The target is a MADF domain-containing protein from Aphididae.

Target sequence: MKFIHLYEIHEVLWNTIVPEYKNKHARQIALEKICNEMAIENFGVNEAKAKINNMRSAYCQEVKKLIASKHSETGTDSIYKPTVPWFNLMDSFPKSHVI

Starting binder sequence: GPEELVEELREKVDFEDPNVVENFKALLKDRLGIEDEKFIDEIADIVSVAYALTQEEGYSLKGLLMLIARVFDKVRDYLEEREAKENN

Modelled complex:
Amino acid sequence: MKFIHLYEIHEVLWNTIVPEYKNKHARQIALEKICNEMAIENFGVNEAKAKINNMRSAYCQEVKKLIASKHSETGTDSIYKPTVPWFNLMDSFPKSHVI
Amino acid sequence: GPEELVEELREKVDFEDPNVVENFKALLKDRLGIEDEKFIDEIADIVSVAYALTQEEGYSLKGLLMLIARVFDKVRDYLEEREAKENN
């Protein structure tokens, strides 16, 4: 949970709308700050990148399962329930453009 | 370079377009010269999920932006690796 919260506050790593997203130096600084705040032996930028990639892949797969479950026309008790503990953190913020 | 090509993709791609998967695959092939079908299929799968997310009532913008970031980061990494091979 600590890592996902650090990732969330460093928007340059996932918010493709902010101008800094295209700035390679800004992305590197964000990764370095996450590593410094994690303060784990042998946890550098490469390890942070790998963890981000794994989280993004897991989130993508959870979204696929959830959407497929909703469109099977079964009751809510049969709707897929995400198993990753941080899914709700990433899914909990409302979109800025309401449909 | 890779950063500029990714930015061009960001300007041309609409993840709410029902044709986005085919449009993105065409851009990878025609604009970026990518012929690696396994890579193209990997990207297309993620783009497909991002599109499906935009169609859900009350979808998470943060979740969508993370999926979009995954797509563009993977394309950037591919282009950087290709550029490194061409310079060696």
């Amino acid at each position: 949970m600590k890592f996902i919260h650090l990732y969330e506050i460093h928007e340059v790593l996932w918010n493709t709308i902010v101008p800094e997203y295209k700035n390679k130096h800004a992305r590197q600084i964000a990764l370095e700050k996450i590593c410094n705040e994690m303060a784990i032996e042998n946890f550098g930028v490469n390890e942070a990148k790998a963890k981000i990639n794994n989280m993004r892949s897991a989130y993508c797969q959870e979204v696929k399962k959830l959407i497929a479950s909703k469109h099977s026309e079964t009751g809510t008790d049969s709707i897929y329930k995400p198993t990753v503990p941080w899914f709700n953190l990433m899914d909990s913020f409302p979109k800025s453009h309401v449909i | 370079g890779p950063e500029e090509l990714v930015e061009e993709l960001r300007e041309k791609v609409d993840f709410e377009d029902p044709n986005v998967v085919e449009n993105f695959k065409a851009l990878l092939k025609d604009r970026l010269g990518i012929e690696d079908e396994k890579f193209i299929d990997e990207i297309a799968d993620i783009v497909s999920v991002a599109y499906a997310l935009t169609q859900e009532e009350g979808y998470s913008l943060k979740g969508l932006l993370m999926l979009i970031a995954r797509v563009f980061d993977k394309v950037r990494d591919y282009l950087e690796e290709r550029e490194a091979k061409e310079n060696n």

All structures and effects on binding here are computed, not measured, and reflect how a structure prediction model judges the interface.

## E7→R

What does reversing a charge in the binder's first helix with E7→R do?

Prediction: It is expected to reduce affinity. Both side chains lie against target K22, but arginine puts a positive charge beside that lysine, which probably repels it.

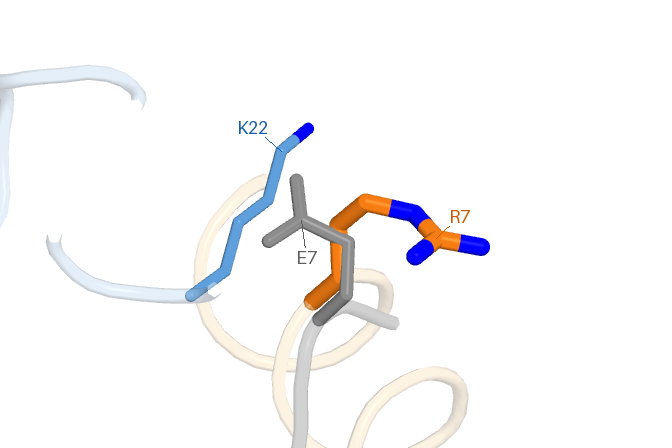
E7→R beside target K22, with the old side chain gray, the new one orange and the target residue blue. Only one of the repeated predictions is pictured each time, with dashes for its possible hydrogen bonds; some don't hold up in repeat predictions, and the text doesn't count them.

## Y59→H

Does the loop replacement Y59→H matter?

Prediction: Computed binding is about the same, so the baseline stays. Neither ring keeps a steady hold on the target, though neighboring binder S60 gains a hydrogen bond to the backbone of target D91.

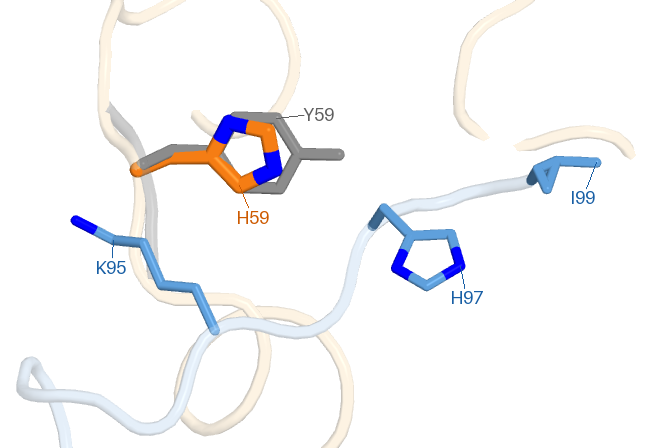
Y59→H with target K95, H97 and I99.

## E3→Q

What if E3→Q removes a charge from helix 1?

Prediction: The computed effect is negative. Glutamate forms a salt bridge with target R27, whereas glutamine rests against target K22. Losing the charge pair is the likely cost, although other contacts also shift.

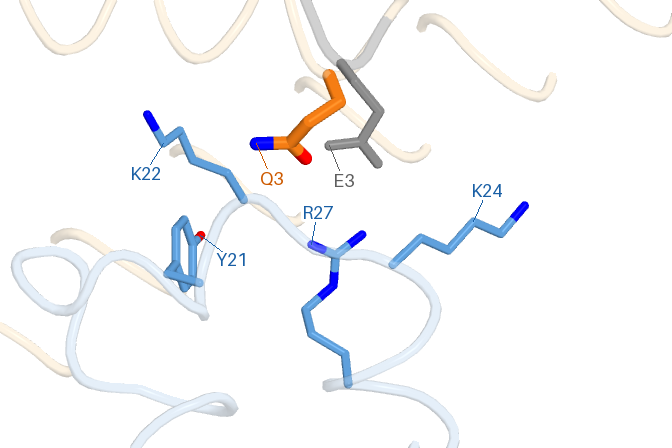
E3→Q with target Y21, K22, K24 and R27.

## E7→I/R76→K

How does E7→I/R76→K, in helices 1 and 4, fare?

Prediction: This mutant is less likely to bind, by the model. Isoleucine still touches target K22 but offers it no polar partner, and K76 loses the arginine's proximity to target R27. Either replacement could be responsible.

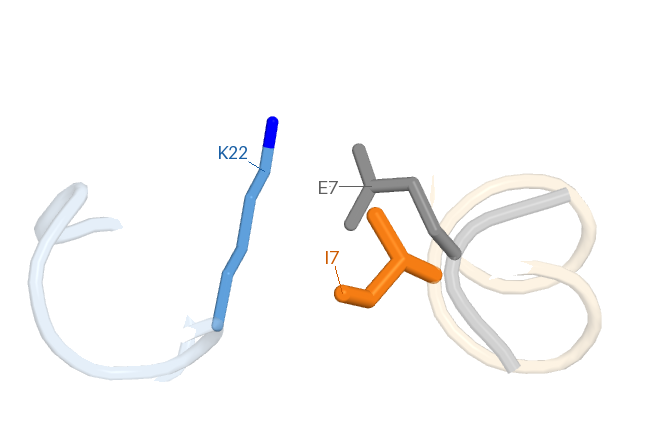
E7→I beside target K22.

## K62→L

What happens when K62→L makes a helix 4 position hydrophobic?

Prediction: It is computed to be unfavorable. Lysine lies along target W14 and M90 while its charged tip pairs with target E8. Leucine keeps the nonpolar contacts and adds target F93, which apparently cannot make up for the salt bridge.

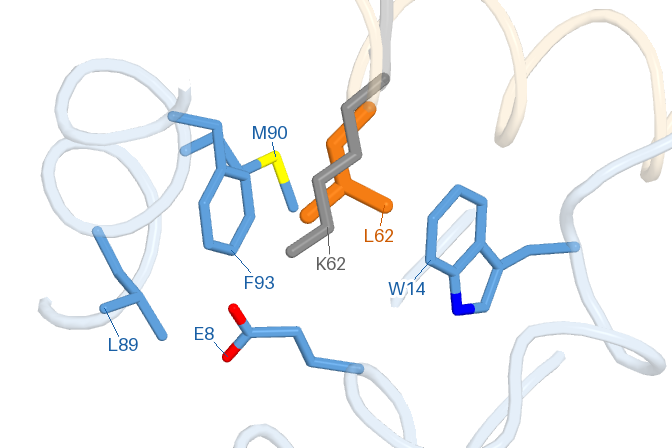
K62→L with target E8, W14, M90 and F93.

## E16→N/D73→K

What follows from replacing acids in a loop and helix 4 with E16→N/D73→K?

Prediction: The pair is predicted to impair binding. Binder D73 hydrogen-bonds to target Y21 and forms a salt bridge with target R56; lysine only grazes target N53 and R56. Position 16 has no lasting contact either way, making D73→K the likelier cause, though it is not tested alone.

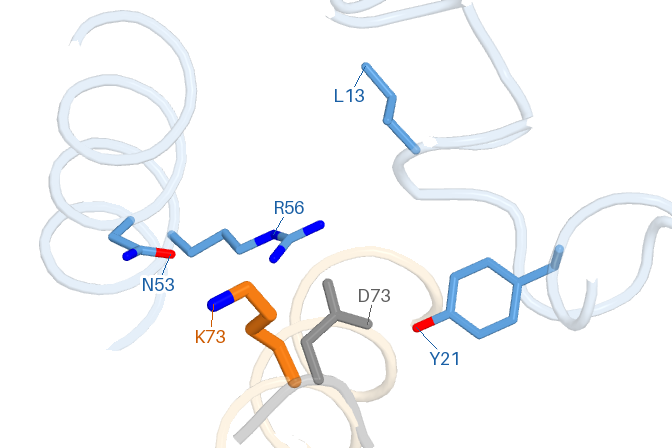
D73→K with target Y21, N53 and R56.

## R76→Q

Does neutralizing a helix 4 charge with R76→Q help?

Prediction: It is expected to reduce affinity. Glutamine removes a positive charge near target R27, which looks helpful. However, binder E3 loses its salt bridge to R27, and binder R10 its hydrogen bond to target T16, so the cost may be indirect.

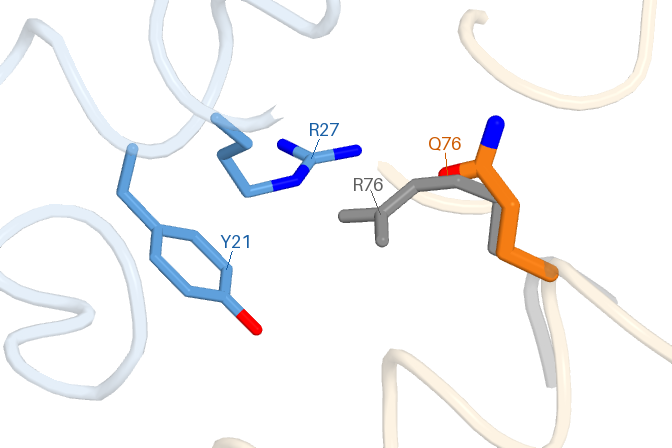
R76→Q with target Y21 and R27.

## E56→D/D73→S

What do smaller side chains in a loop and helix 4 do in E56→D/D73→S?

Prediction: The computed effect is strongly negative. In the baseline, binder E56 meets target I67 and pairs with K70, while binder D73 engages target Y21 and R56. The model cannot place the mutant reliably, so disruption of both salt bridges is only a plausible explanation.

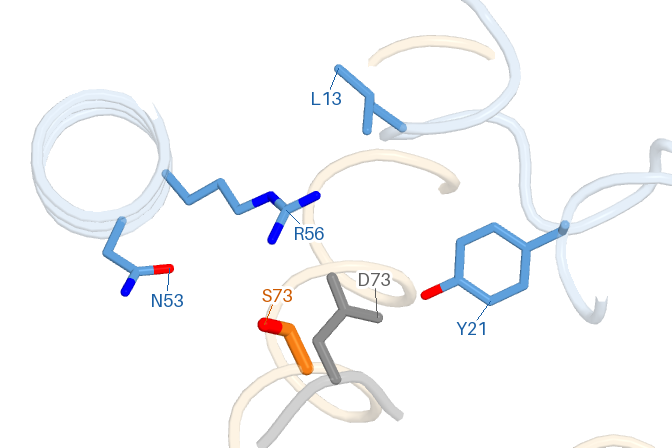
D73→S with target Y21, N53 and R56.

## L61→V

Is helix 4 sensitive to L61→V?

Prediction: Modelled binding is essentially unchanged, and leucine stays. Both side chains touch target K95, so the shorter one seems sufficient.

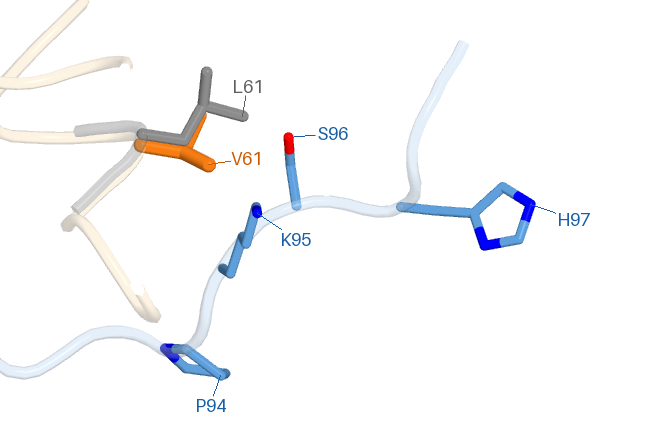
L61→V with target P94, K95, S96 and H97.

## V49→G/A69→V

What if V49→G/A69→V removes bulk from helix 3 and adds it to helix 4?

Prediction: The combination is computed to be unfavorable. Glycine gives up packing against target C60, V63 and K64 and may destabilize its helix. V69 keeps alanine's contact with target W14 and also reaches T16, Y21 and R56, which could mean either filling or crowding. The two effects cannot be separated.

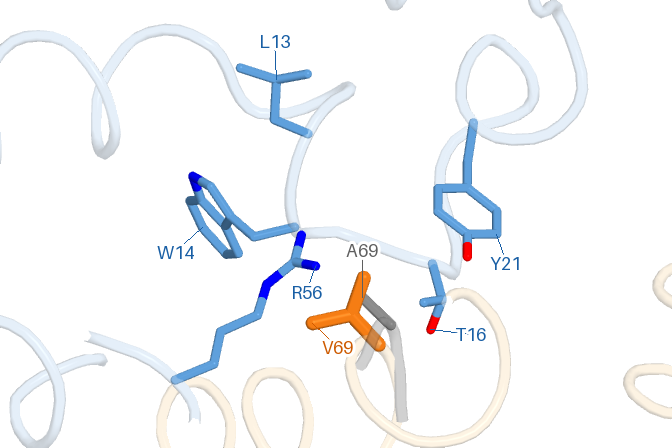
A69→V with target W14, T16, Y21 and R56.

## R10→L/T54→K

How does R10→L/T54→K, in helices 1 and 3, compare with the baseline?

Prediction: It is predicted to improve binding and becomes the baseline. Arginine touches target Y21 and hydrogen-bonds to the T16 backbone; leucine trades that bond for packing among target T16, Y21 and K22. Position 54 makes no steady contact before or after. A nonpolar fit at position 10 may explain the gain, but neither replacement is tested alone.

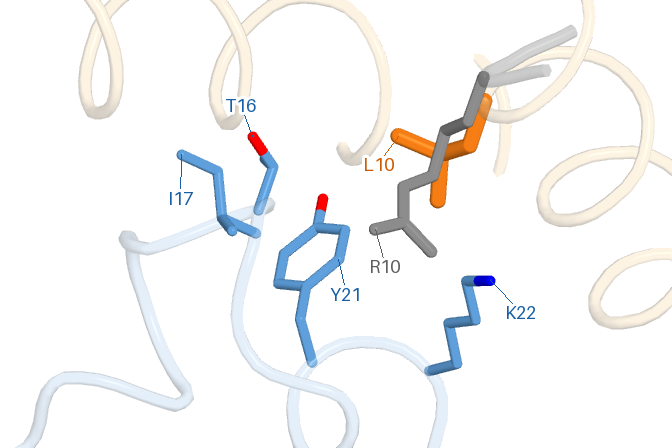
R10→L with target T16, I17, Y21 and K22.

## E7→N

What does a short, neutral amide do in helix 1 with E7→N?

Prediction: It is expected to enhance affinity and is carried forward. Asparagine keeps the contact with target K22 and adds a hydrogen bond to its backbone. Glutamate, arginine and isoleucine do not show that bond, suggesting that asparagine's length and polar group suit the site.

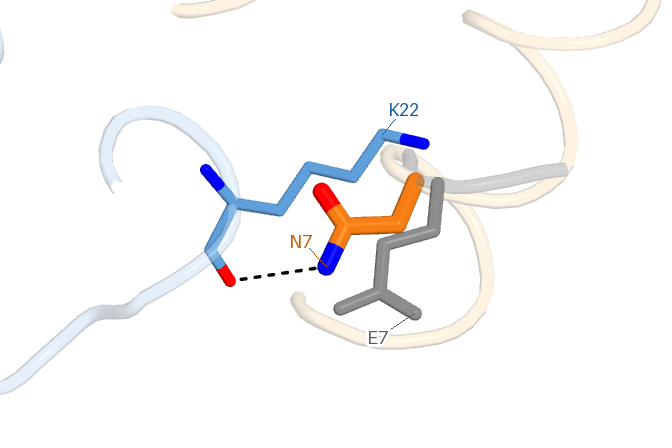
E7→N beside target K22.

## R70→Y

How is an aromatic ring received in helix 4 with R70→Y?

Prediction: The computed effect is positive, and tyrosine joins the baseline. It gives up arginine's hydrogen bond to the target N53 backbone but lies against N53, R56 and S57. Removing a positive charge beside target R56 may help. Binder E80 also gains a salt bridge with target K24.

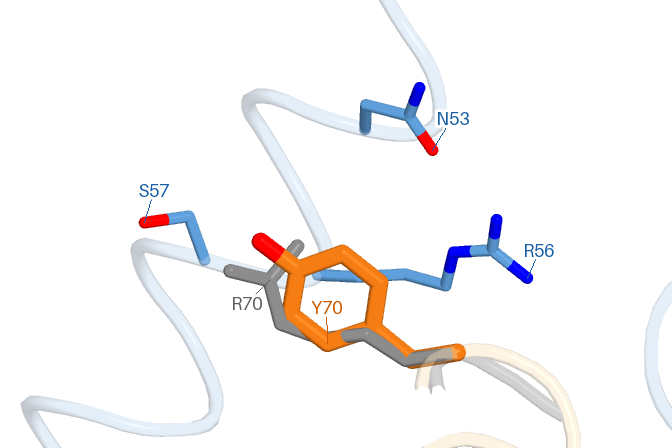
R70→Y with target N53, R56 and S57.

## L65→W

Does enlarging a helix 4 side chain with L65→W pay off?

Prediction: The mutant is less likely to bind, by the model. Tryptophan reaches the same target residues as leucine: W14, N15 and I17. Elsewhere, binder E11 loses packing against target K22, and binder E80 its bridge to target K24, so the bulk may shift how the binder sits.

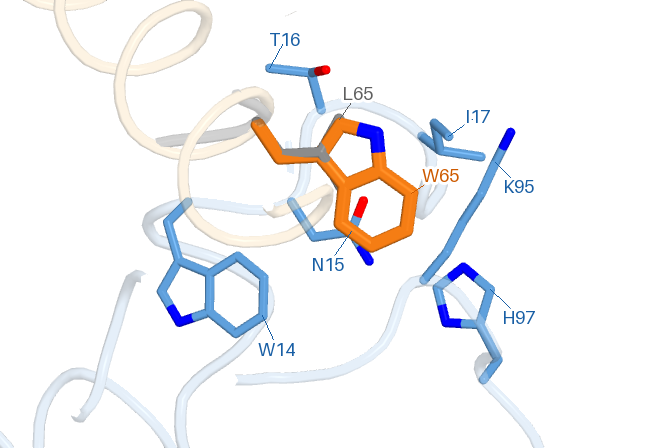
L65→W with target W14, N15, T16 and I17.

## L10→R/Y70→M

What comes of L10→R/Y70→M, which restores arginine in helix 1 and puts methionine in helix 4?

Prediction: It is predicted to impair binding. R10 regains its bond to the target T16 backbone, but binder N7 loses its hydrogen bond and E11 its salt bridge to target K22. Methionine touches target R56 and S57 but not N53. Either site could contribute.

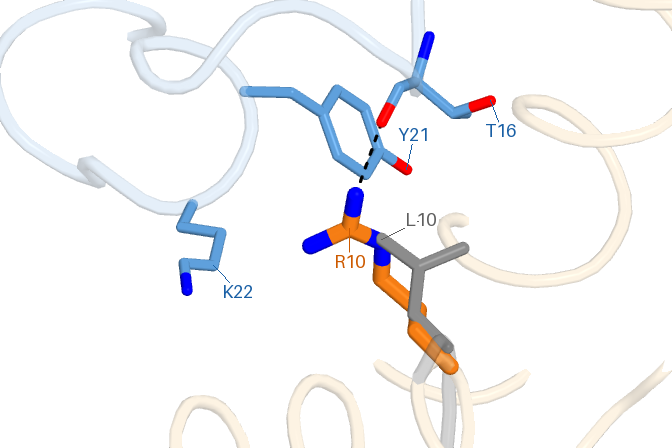
L10→R with target T16, Y21 and K22.

## E57→G

Does removing a loop side chain with E57→G make a difference?

Prediction: The computed effect is neutral, and glutamate is kept. Neither residue consistently meets the target, which probably explains the tolerance.

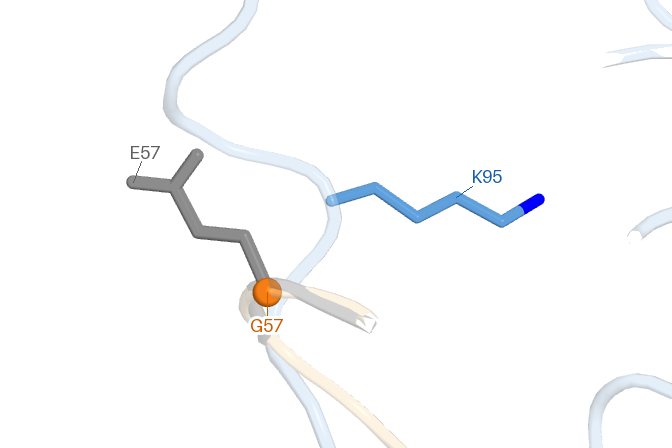
E57→G with target K95.

## L10→V/Y70→D

What if L10→V/Y70→D shortens a helix 1 side chain and adds an acid to helix 4?

Prediction: Expected affinity stays about level, so the baseline stands. Valine retains only target Y21 among leucine's partners. Aspartate loses tyrosine's contacts with target N53 and S57 but forms a salt bridge with R56, which may offset the lost packing.

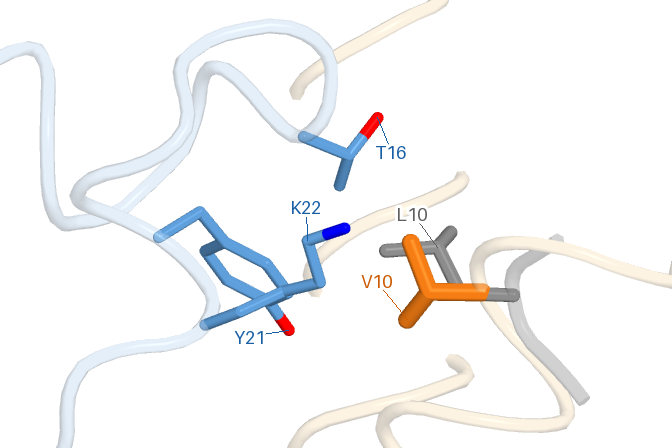
L10→V with target T16, Y21 and K22.

## V49→I

What does one more carbon do in helix 3 with V49→I?

Prediction: The mutant is about as likely to bind, by the model, and valine remains. Both residues sit against target C60, V63 and K64, so the extra carbon finds no new partner.

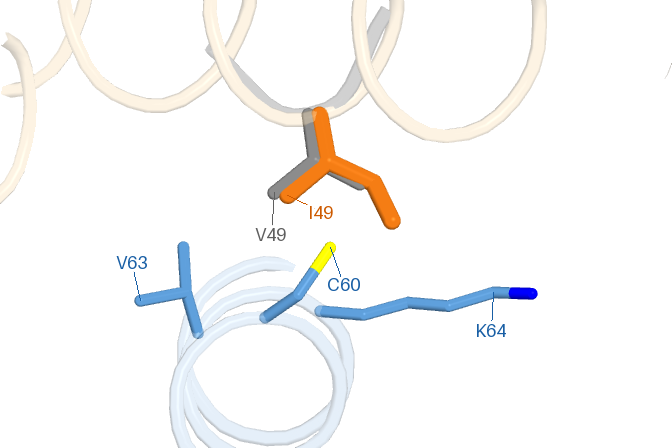
V49→I with target C60, V63 and K64.

## What this target wants

The best design carries E7→N/R10→L/T54→K/R70→Y. It is predicted to bind far better than the starting binder, with a confidently modelled interface.

Final sequence: GPEELVNELLEKVDFEDPNVVENFKALLKDRLGIEDEKFIDEIADIVSVAYALKQEEGYSLKGLLMLIAYVFDKVRDYLEEREAKENN

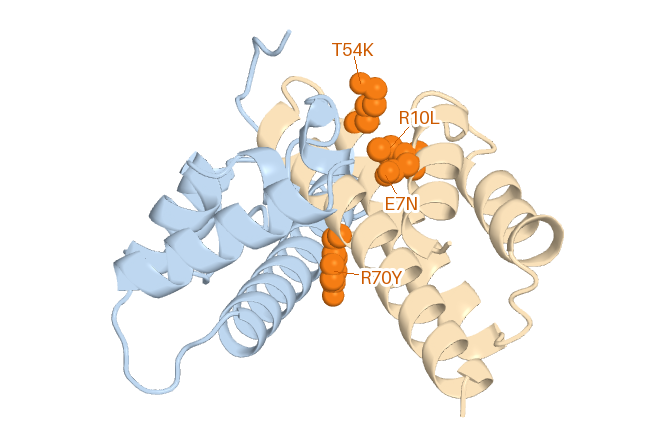
The final complex, with the target pale blue, the binder pale orange and the side chains of E7→N/R10→L/T54→K/R70→Y as orange spheres.

The predictions favor a nonpolar center on helices 3 and 4. Binder position 49 takes valine or isoleucine against target C60, V63 and K64. Binder L65 and A69 meet target W14, while binder M66 and L67, never varied, meet target Y59.

Around that center, they favor complementary charges: binder E3 with target R27, E56 with target K70, D73 with target R56, and K62 with target E8. Near target Y21 and K22, they favor a backbone-bonding asparagine at binder position 7 and an aliphatic residue at 10. At position 70, tyrosine is preferred to arginine, and aspartate does about as well as tyrosine when paired with V10.

The predictions argue against arginine at binder position 7, tryptophan at 65, and the neutralizing replacements E3→Q, K62→L and R76→Q. Mutants that strip the side chain from position 49 or the acid from 73 are also disfavored, though each carries a second replacement.